# Shaping a nanobody against IbaG/YrbA

Our target is IbaG/YrbA, an acid stress-induced BolA-like protein from Actinomycetota. The site we are looking at combines a helical face with neighbouring loops and a strand.

Here is the target: MATSEELKQRIETAIPGSSAQVTGDDGHHFEAVVVAPQFEGMSRIAQHRLVYDVFEGELGGRIHALSLQTKAPARTSS

And here is our starting nanobody: EVQLQASGGGLVQAGGSLRLSCAASRSLSSFKYMGWYRQAPGKQRELVASIDNEGDTDYPDSVKGRFAISRDNAENTVYLQMNSLKPEDTAVYYCNTIDKYGRQFWGQGTQVTVSS

In silico complex, binder last:
Amino acid sequence: MATSEELKQRIETAIPGSSAQVTGDDGHHFEAVVVAPQFEGMSRIAQHRLVYDVFEGELGGRIHALSLQTKAPARTSS
Amino acid sequence: EVQLQASGGGLVQAGGSLRLSCAASRSLSSFKYMGWYRQAPGKQRELVASIDNEGDTDYPDSVKGRFAISRDNAENTVYLQMNSLKPEDTAVYYCNTIDKYGRQFWGQGTQVTVSS
Repeated sequence: MATSEELKQRIETAIPGSSAQVTGDDGHHFEAVVVAPQFEGMSRIAQHRLVYDVFEGELGGRIHALSLQTKAPARTSS
Repeated sequence: EVQLQASGGGLVQAGGSLRLSCAASRSLSSFKYMGWYRQAPGKQRELVASIDNEGDTDYPDSVKGRFAISRDNAENTVYLQMNSLKPEDTAVYYCNTIDKYGRQFWGQGTQVTVSS
């Protein structure tokens, strides 16, 4: 069984400096909004692939579905 | 299980064109993303085209204006039209899909060689 808190922690651990907001009211269909400096200069599919790679082997099974929105952080340092 | 069969590679002179095909064993509507990557010897694999389930496409600057990705849902096939080919486009080209669950699938590569 997966939880939104587990997914959040795994994303943020695997992608240092990232911030993930994960929801999943049924425990099976999750949505995540992930902001990471690593996404700067990446295409949208590359950004999503980076996050999906965190859960390789688990998607479609233990983590039934994960929908993503990815963003790079603002360019300013504040 | 999803199977992706890439084809259409070959030898072409610079300035020429090729169209790659990626036939899927499943309806294309089941995929969130479909795309093409390439890997030249000694280089990292790089994205050259993507299309999402809303029809939005994305290309790196190195191929923008020369490559076009499209799909044919009736044939379960994704195409990459490559125009104005350059020797630096020489690589093995791979198709890739990501389904609605986030699972990734890769086809076998097809060799594209562009001679000067």

Every structure and binding outcome you'll meet is computed, not measured. Numbering runs sequentially along each chain, with no antibody scheme.

The target's helix offers positive Arg44 and Arg49, negative Asp53, and packing surfaces at Ile45, His48 and Tyr52. The nanobody meets it with framework residues and its binding loops, CDR1, CDR2 and CDR3. All substitutions are in the binder, and each variant is built on and compared with the best so far, which I call the working design.

## 1. Asp52→Asn + Asp99→Thr

In the binder, CDR2's Asp52 forms a salt bridge with target Arg44, while CDR3's Asp99 has no steady partner on the target.

I'd call this pair a loser for predicted binding, so we keep the starting design. No reliable pose emerges. Neutral asparagine cannot keep the salt bridge, which may contribute.

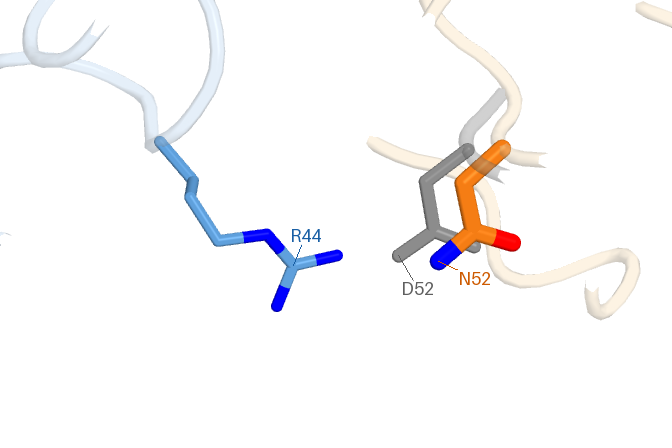
Asp52→Asn is overlaid on the earlier pose, with the old side chain gray, the new one orange and target Arg44 blue. The close-ups each come from a single predicted structure, whose polar contacts are dashed; the description keeps to bonds found in a majority of the models.

## 2. Ile98→Val + Gln104→Lys

Both positions lie in CDR3. Ile98 rests against target Tyr52, and Gln104 hydrogen-bonds to target Arg49 and Asp53.

Relative to the working design, the pair strengthens the predicted association, and we carry both forward. Val98 keeps the packing, while Lys104 forms salt bridges with target Asp53 and Glu56, a plausible source of the gain.

The pose also shifts. Binder Asp58 gains a salt bridge to target Arg49, which framework Leu47 now touches too. Binder Lys32 takes over from Tyr33 against target His48.

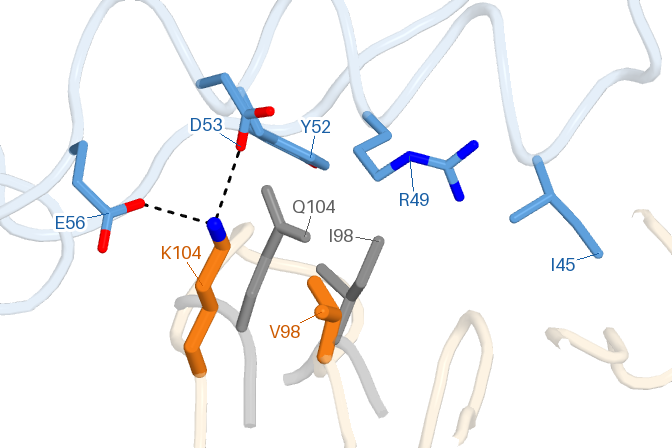
Gln104→Lys + Ile98→Val appear with target Arg49, Tyr52, Asp53 and Glu56.

## 3. Gly102→Tyr + Arg103→Thr

Staying in CDR3, Gly102 grazes target Tyr52, Leu59 and Leu66, and Arg103 lies against target Gly60.

These substitutions appear to impair predicted binding severely, and we drop them. The binder cannot be placed with confidence. I suspect position 102 needs glycine's small size or backbone freedom.

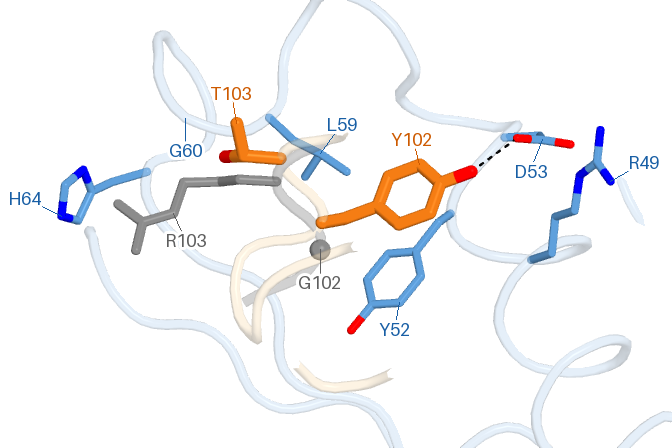
Gly102→Tyr + Arg103→Thr are shown with target Tyr52, Leu59 and Gly60.

## 4. Asp58→Thr + Gly102→Asn

CDR2's Asp58 touches target Ser43 and pairs with target Arg49. Binder Gly102 makes only its glancing contacts.

Against the working design, this variant is predicted to be a far poorer binder. It has no dependable pose, and either the lost charge or crowding at position 102 could be responsible.

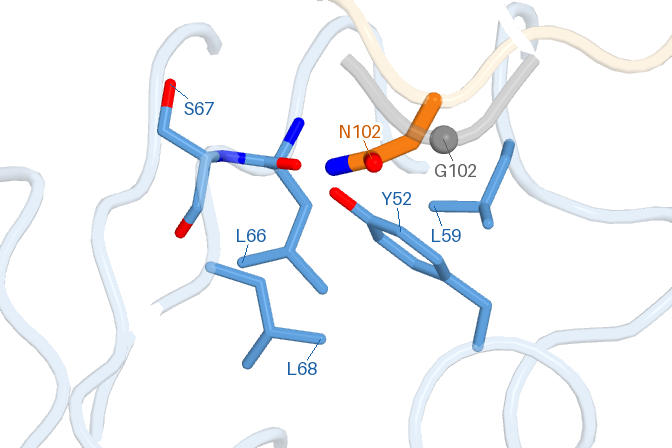
Gly102→Asn is overlaid on the earlier pose with target Tyr52, Leu59 and Leu66.

## 5. Asp52→Asn + Lys100→His

Binder Asp52 now sits against target Ile45, and CDR3's Lys100 brushes target Tyr52, Leu66 and Ser67.

When binding is computed, this pair helps, and both join the working design. Asn52 keeps its packing, and His100 adds only a faint touch on target Leu68, so the contacts don't explain the gain. Unlike in variant 1, though, Asp52 has no salt bridge to lose, which may make asparagine affordable.

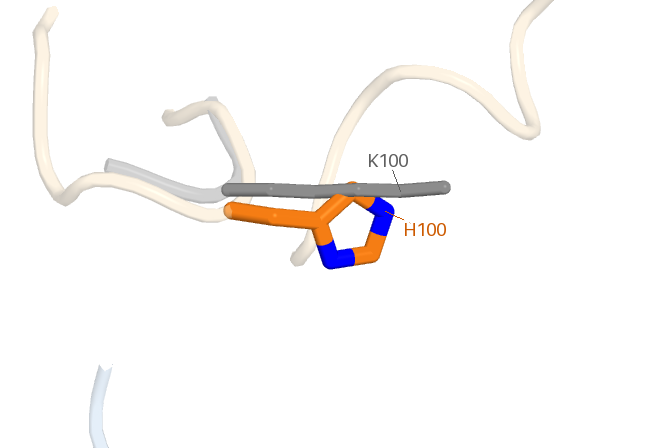
Lys100→His is seen in close-up.

## 6. Lys32→Asp + Tyr33→Phe

Over in CDR1, Lys32 leans on target His48 and hydrogen-bonds to the backbone of target Leu68. Its neighbour Tyr33 covers target Ile45, His48 and Arg49.

The predicted binding call is a large loss, with no trustworthy pose. We have reversed a charge and removed a hydroxyl together, and this variant cannot separate their effects.

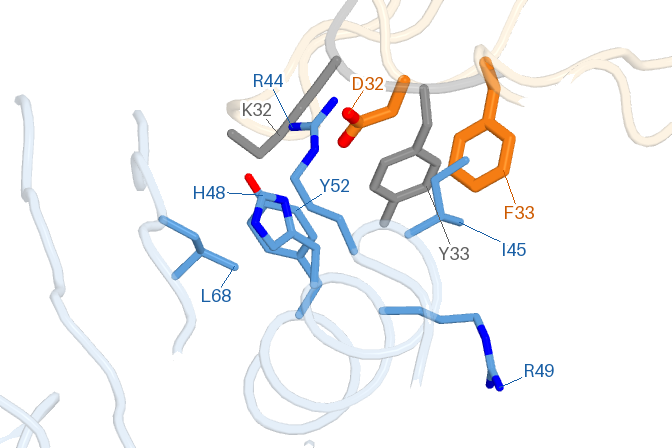
Lys32→Asp + Tyr33→Phe appear with target Ile45, His48, Arg49 and Leu68.

## 7. Asp99→Ser + Arg103→Ser

In CDR3, Asp99 only skims target Tyr52, while Arg103 meets target Gly60.

I'd call this pair neutral for predicted binding, so the working design stands. Both serines touch the target lightly, and binder His100 gains a backbone hydrogen bond to target Tyr52. Neither original side chain seems essential, although opposing effects could cancel.

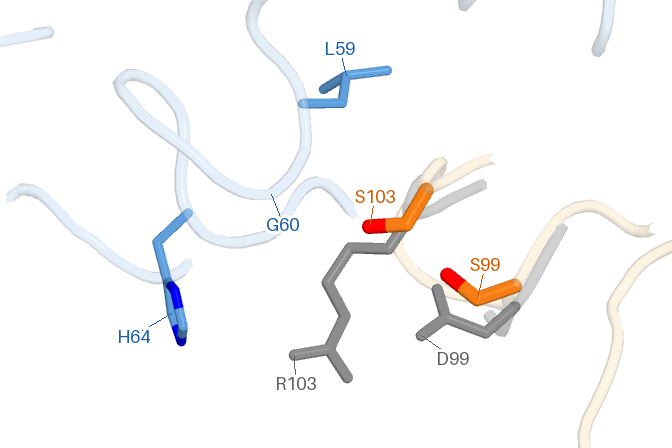
Asp99→Ser + Arg103→Ser are drawn with target Leu59, Gly60 and His64.

## 8. Asp58→Asn + Arg103→Pro

Binder Asp58 holds the salt bridge to target Arg49, and binder Arg103 contacts target Gly60.

Relative to the working design, these substitutions greatly weaken the modelled association, and the pose is uncertain. Asparagine keeps aspartate's shape without its charge, while proline restricts the backbone. Either could be costly.

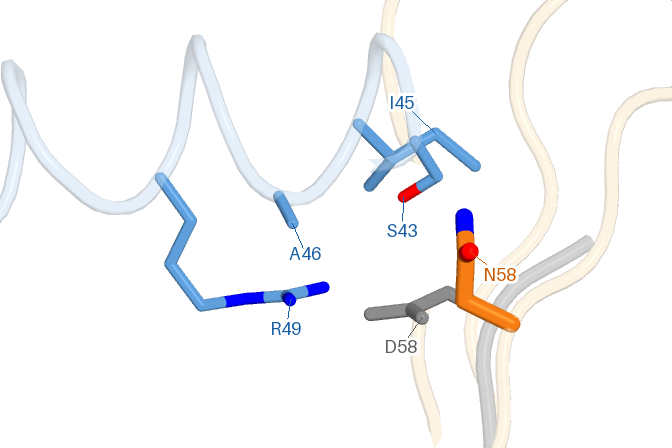
Asp58→Asn is overlaid on the earlier pose with target Ser43 and Arg49.

## 9. Tyr33→Phe + Asn52→Asp + His100→Tyr

The binder's Tyr33 and Asn52 both rest on the target helix, sharing its Ile45. Binder His100 grazes target Tyr52 and the strand.

This combination appears to impair predicted binding badly. The new side chains keep much the same contacts, but binder Asp58 loses its salt bridge, and binder Lys32 trades its hydrogen bond to target Leu68 for others to target His48 and Tyr52. The damage may therefore be indirect.

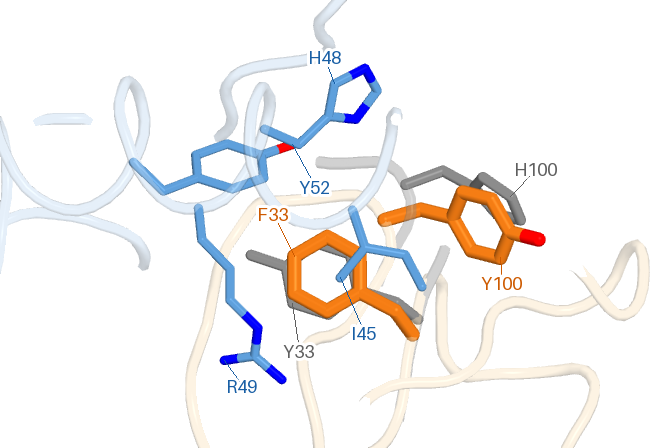
Tyr33→Phe + His100→Tyr appear with target Ile45, His48, Arg49 and Tyr52.

## 10. Asn52→His + Asp58→Glu + Tyr101→Phe

Binder Asn52 and Asp58 engage target Ile45 and Arg49, respectively. CDR3's Tyr101 lies across target Ala65 and Ser67, with a backbone-to-backbone hydrogen bond to target Leu66.

The prediction is a much poorer binder than the working design, with no settled pose. Even conservative changes may matter here: glutamate keeps the charge but alters its reach, and phenylalanine drops a hydroxyl.

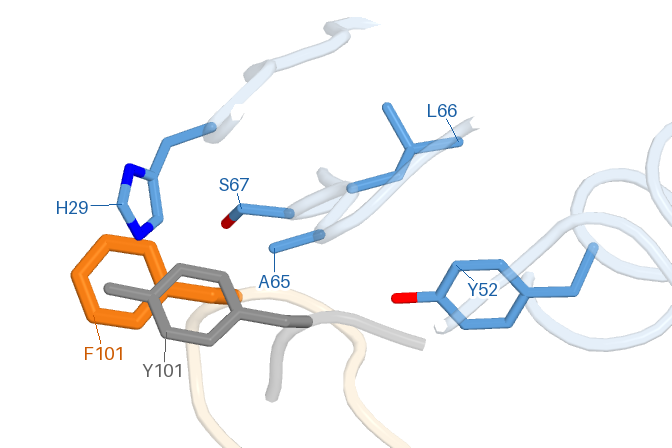
Tyr101→Phe is shown with target Ala65, Leu66 and Ser67.

## 11. Ile51→Gly + His100→Thr + Tyr101→Arg

CDR2's Ile51 scarcely reaches target Ile45. Along the target strand, binder His100 makes light contact and Tyr101 packs more closely.

Evaluated computationally, these substitutions hurt binding severely. Without a credible pose, I can only suggest that glycine loosens CDR2, or that arginine poorly replaces a flat ring.

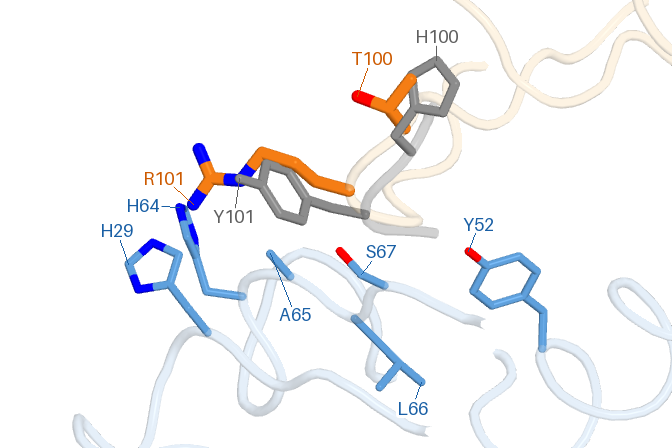
His100→Thr + Tyr101→Arg appear with target Tyr52, Ala65, Leu66 and Ser67.

## 12. Tyr33→Phe + Tyr101→Lys

These binder tyrosines serve different parts of the target, Tyr33 the helix and Tyr101 the strand.

The computed binding call is a heavy loss, and the placement is unresolved. A flexible, charged lysine may pack poorly on the strand, though the missing hydroxyl at position 33 is also a suspect.

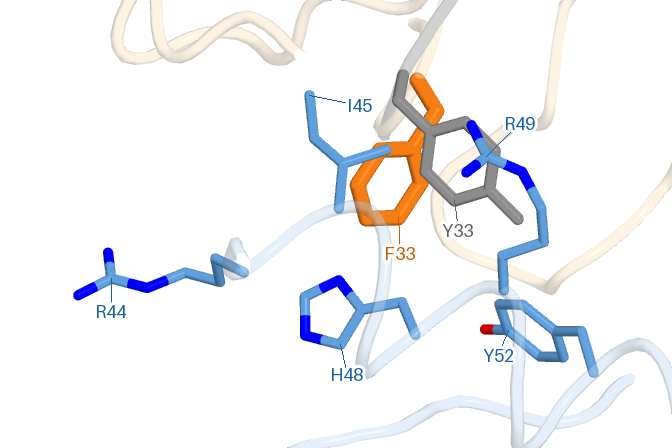
Tyr33→Phe is overlaid on the earlier pose with target Ile45, His48 and Arg49.

## 13. Tyr33→Phe + Glu54→Asp + Lys104→Arg

Binder Tyr33 sits on the helix, CDR2's Glu54 has no consistent target contact, and binder Lys104 pairs with target Asp53 and Glu56.

I'd call this set a loser for predicted binding, by a wide margin. No convincing pose remains. Every charge is preserved, so side-chain shape or hydrogen bonding probably matters.

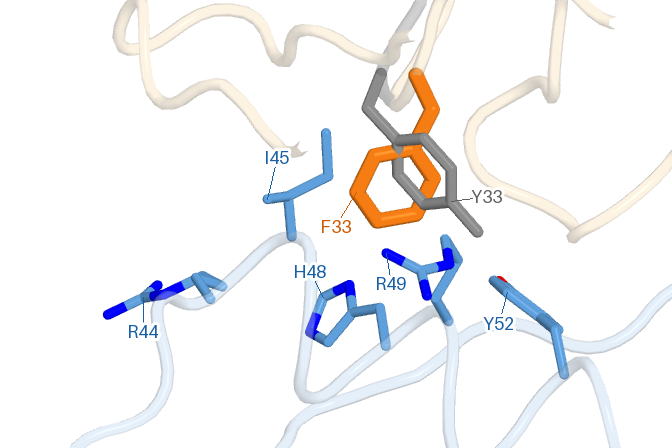
Tyr33→Phe is drawn with target Ile45, His48, Arg49 and Tyr52.

## 14. Asp58→Gly + Asp99→Phe + Arg103→Phe

On the binder, Asp58 pairs with target Arg49, Asp99 brushes target Tyr52, and Arg103 rests on target Gly60.

Compared with the working design, the predicted association is far weaker, and I have no reliable pose to inspect. Glycine cannot supply the salt bridge, and the bulky rings may disturb CDR3.

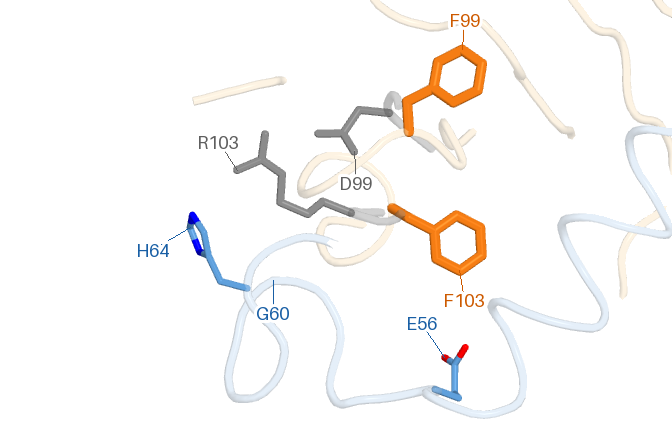
Asp99→Phe + Arg103→Phe are overlaid on the earlier pose with target Glu56, Gly60 and His64.

## 15. Ile51→Leu + Asp99→Ser + Tyr101→Leu

Binder Ile51 and Asp99 only skim target Ile45 and Tyr52, respectively, whereas binder Tyr101 lies along the strand.

These changes appear to impair modelled binding sharply, leaving the pose in doubt. Ser99 is tolerated in variant 7, so I suspect the leucines. Hydrophobicity alone may not suffice at position 101.

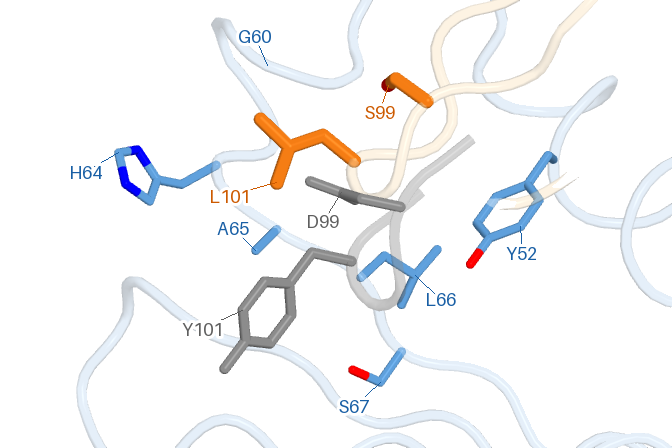
Asp99→Ser + Tyr101→Leu appear with target Tyr52, Ala65, Leu66 and Ser67.

## 16. Tyr33→Arg + Tyr101→Asn

Here we replace the binder ring covering target Ile45, His48 and Arg49, and the one covering target Ala65 and Ser67.

Against the working design, the result is predicted to be a far poorer binder, with no clear placement. Lost aromatic packing could explain it, as could repulsion from the helix's own arginines.

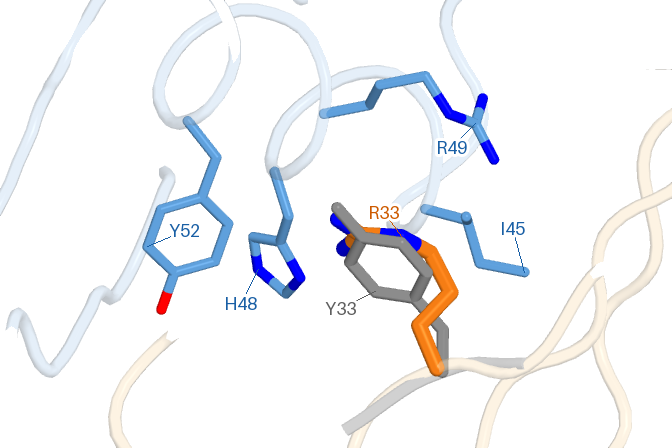
Tyr33→Arg is overlaid on the earlier pose with target Ile45, His48 and Arg49.

## 17. Lys32→Thr + Tyr101→Ser

Binder Lys32 reaches target His48 and Leu68, while binder Tyr101 meets the strand through both side chain and backbone.

When binding is computed, this pair hurts, so we set it aside. Thr32 just grazes target His48. Ser101 keeps the backbone bond to target Leu66 and contact with target Ala65, but loses target Ser67. The shorter side chains probably cover too little surface.

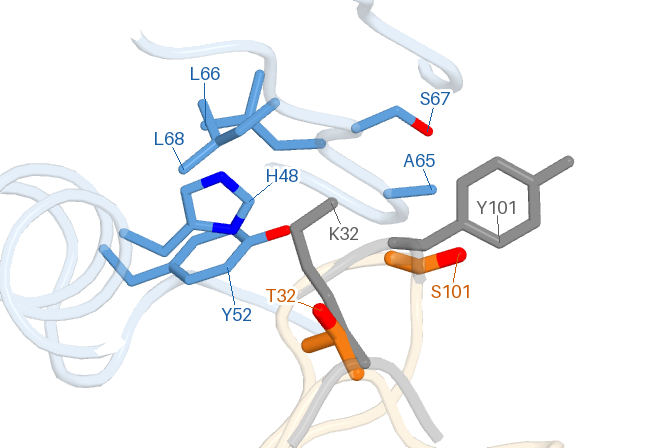
Lys32→Thr + Tyr101→Ser are shown with target His48, Ala65, Leu66, Ser67 and Leu68.

## 18. Lys32→Asp + Gly55→Asp + Asp56→Glu

Binder Lys32 again starts against target His48 and Leu68. In CDR2, Gly55 has no steady target contact, and Asp56 brushes target Arg44 and Ile45.

The predicted binding call is a gain, and we keep all three. Asp32 hydrogen-bonds to target His48, while Asp55 finds no steady partner. Glu56 touches target Ser43 and hydrogen-bonds to the backbone of target Arg44.

Glutamate's longer reach may help, as may extra negative charge facing the helix's arginines. Since Asp32 is accommodated here, suspicion for variant 6 moves toward Tyr33→Phe.

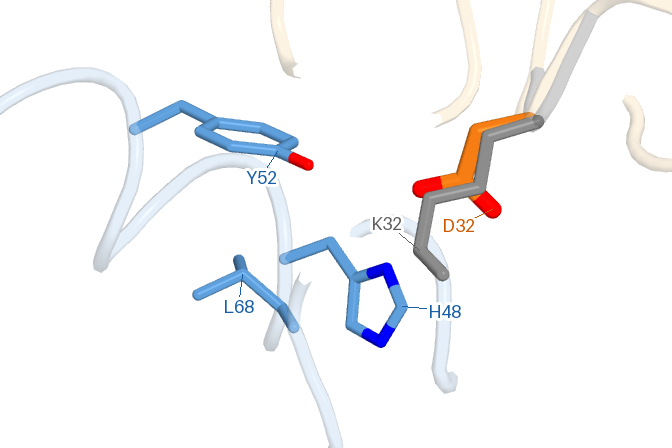
Lys32→Asp appears with target His48, Tyr52 and Leu68.

## What this target wants

Our best design is variant 18: EVQLQASGGGLVQAGGSLRLSCAASRSLSSFDYMGWYRQAPGKQRELVASINNEDETDYPDSVKGRFAISRDNAENTVYLQMNSLKPEDTAVYYCNTVDHYGRKFWGQGTQVTVSS

It carries Lys32→Asp + Asp52→Asn + Gly55→Asp + Asp56→Glu + Ile98→Val + Lys100→His + Gln104→Lys. It is predicted to bind far better than the start, with moderate confidence in the modelled interface.

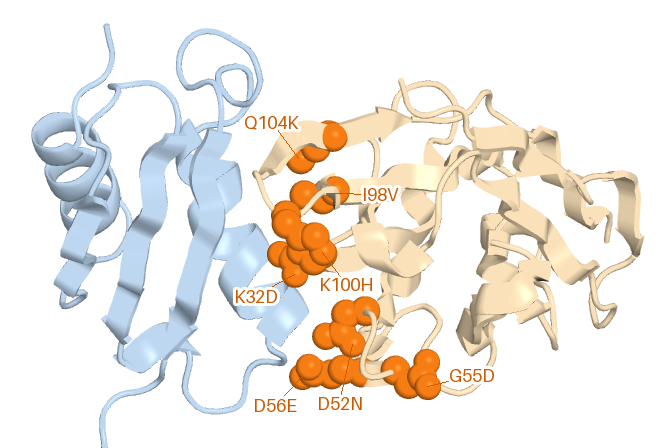
The whole final complex shows the target in pale blue, the binder in pale orange and side chains that differ from the start as orange spheres.

So what should you take away? The predictions favor matching charges locally. Acidic binder residues Glu54 and Asp58 pair with target Arg44 and Arg49, respectively, while positive binder Lys104 meets target Asp53 and Glu56. The binder's Glu56 and Asp32 add hydrogen bonds to the target's Arg44 backbone and His48.

For packing, they favor tyrosine at binder position 33 on the helix and at 101 on the strand. Smaller binder residues fill in, with Ser50 and Asn52 on target Ile45, Leu47 on target Arg49, and Val98 on target Tyr52. They also favor glycine at 102, whose backbone hydrogen-bonds to that same tyrosine. Positions 99 and 103 tolerate a pair of serines.

The predictions argue against replacing binder Tyr33, Asp58, Tyr101 or Gly102, since every variant that does so fares worse, even with close chemical relatives. No substitution is tested alone, however, so treat these preferences as inferences from combinations.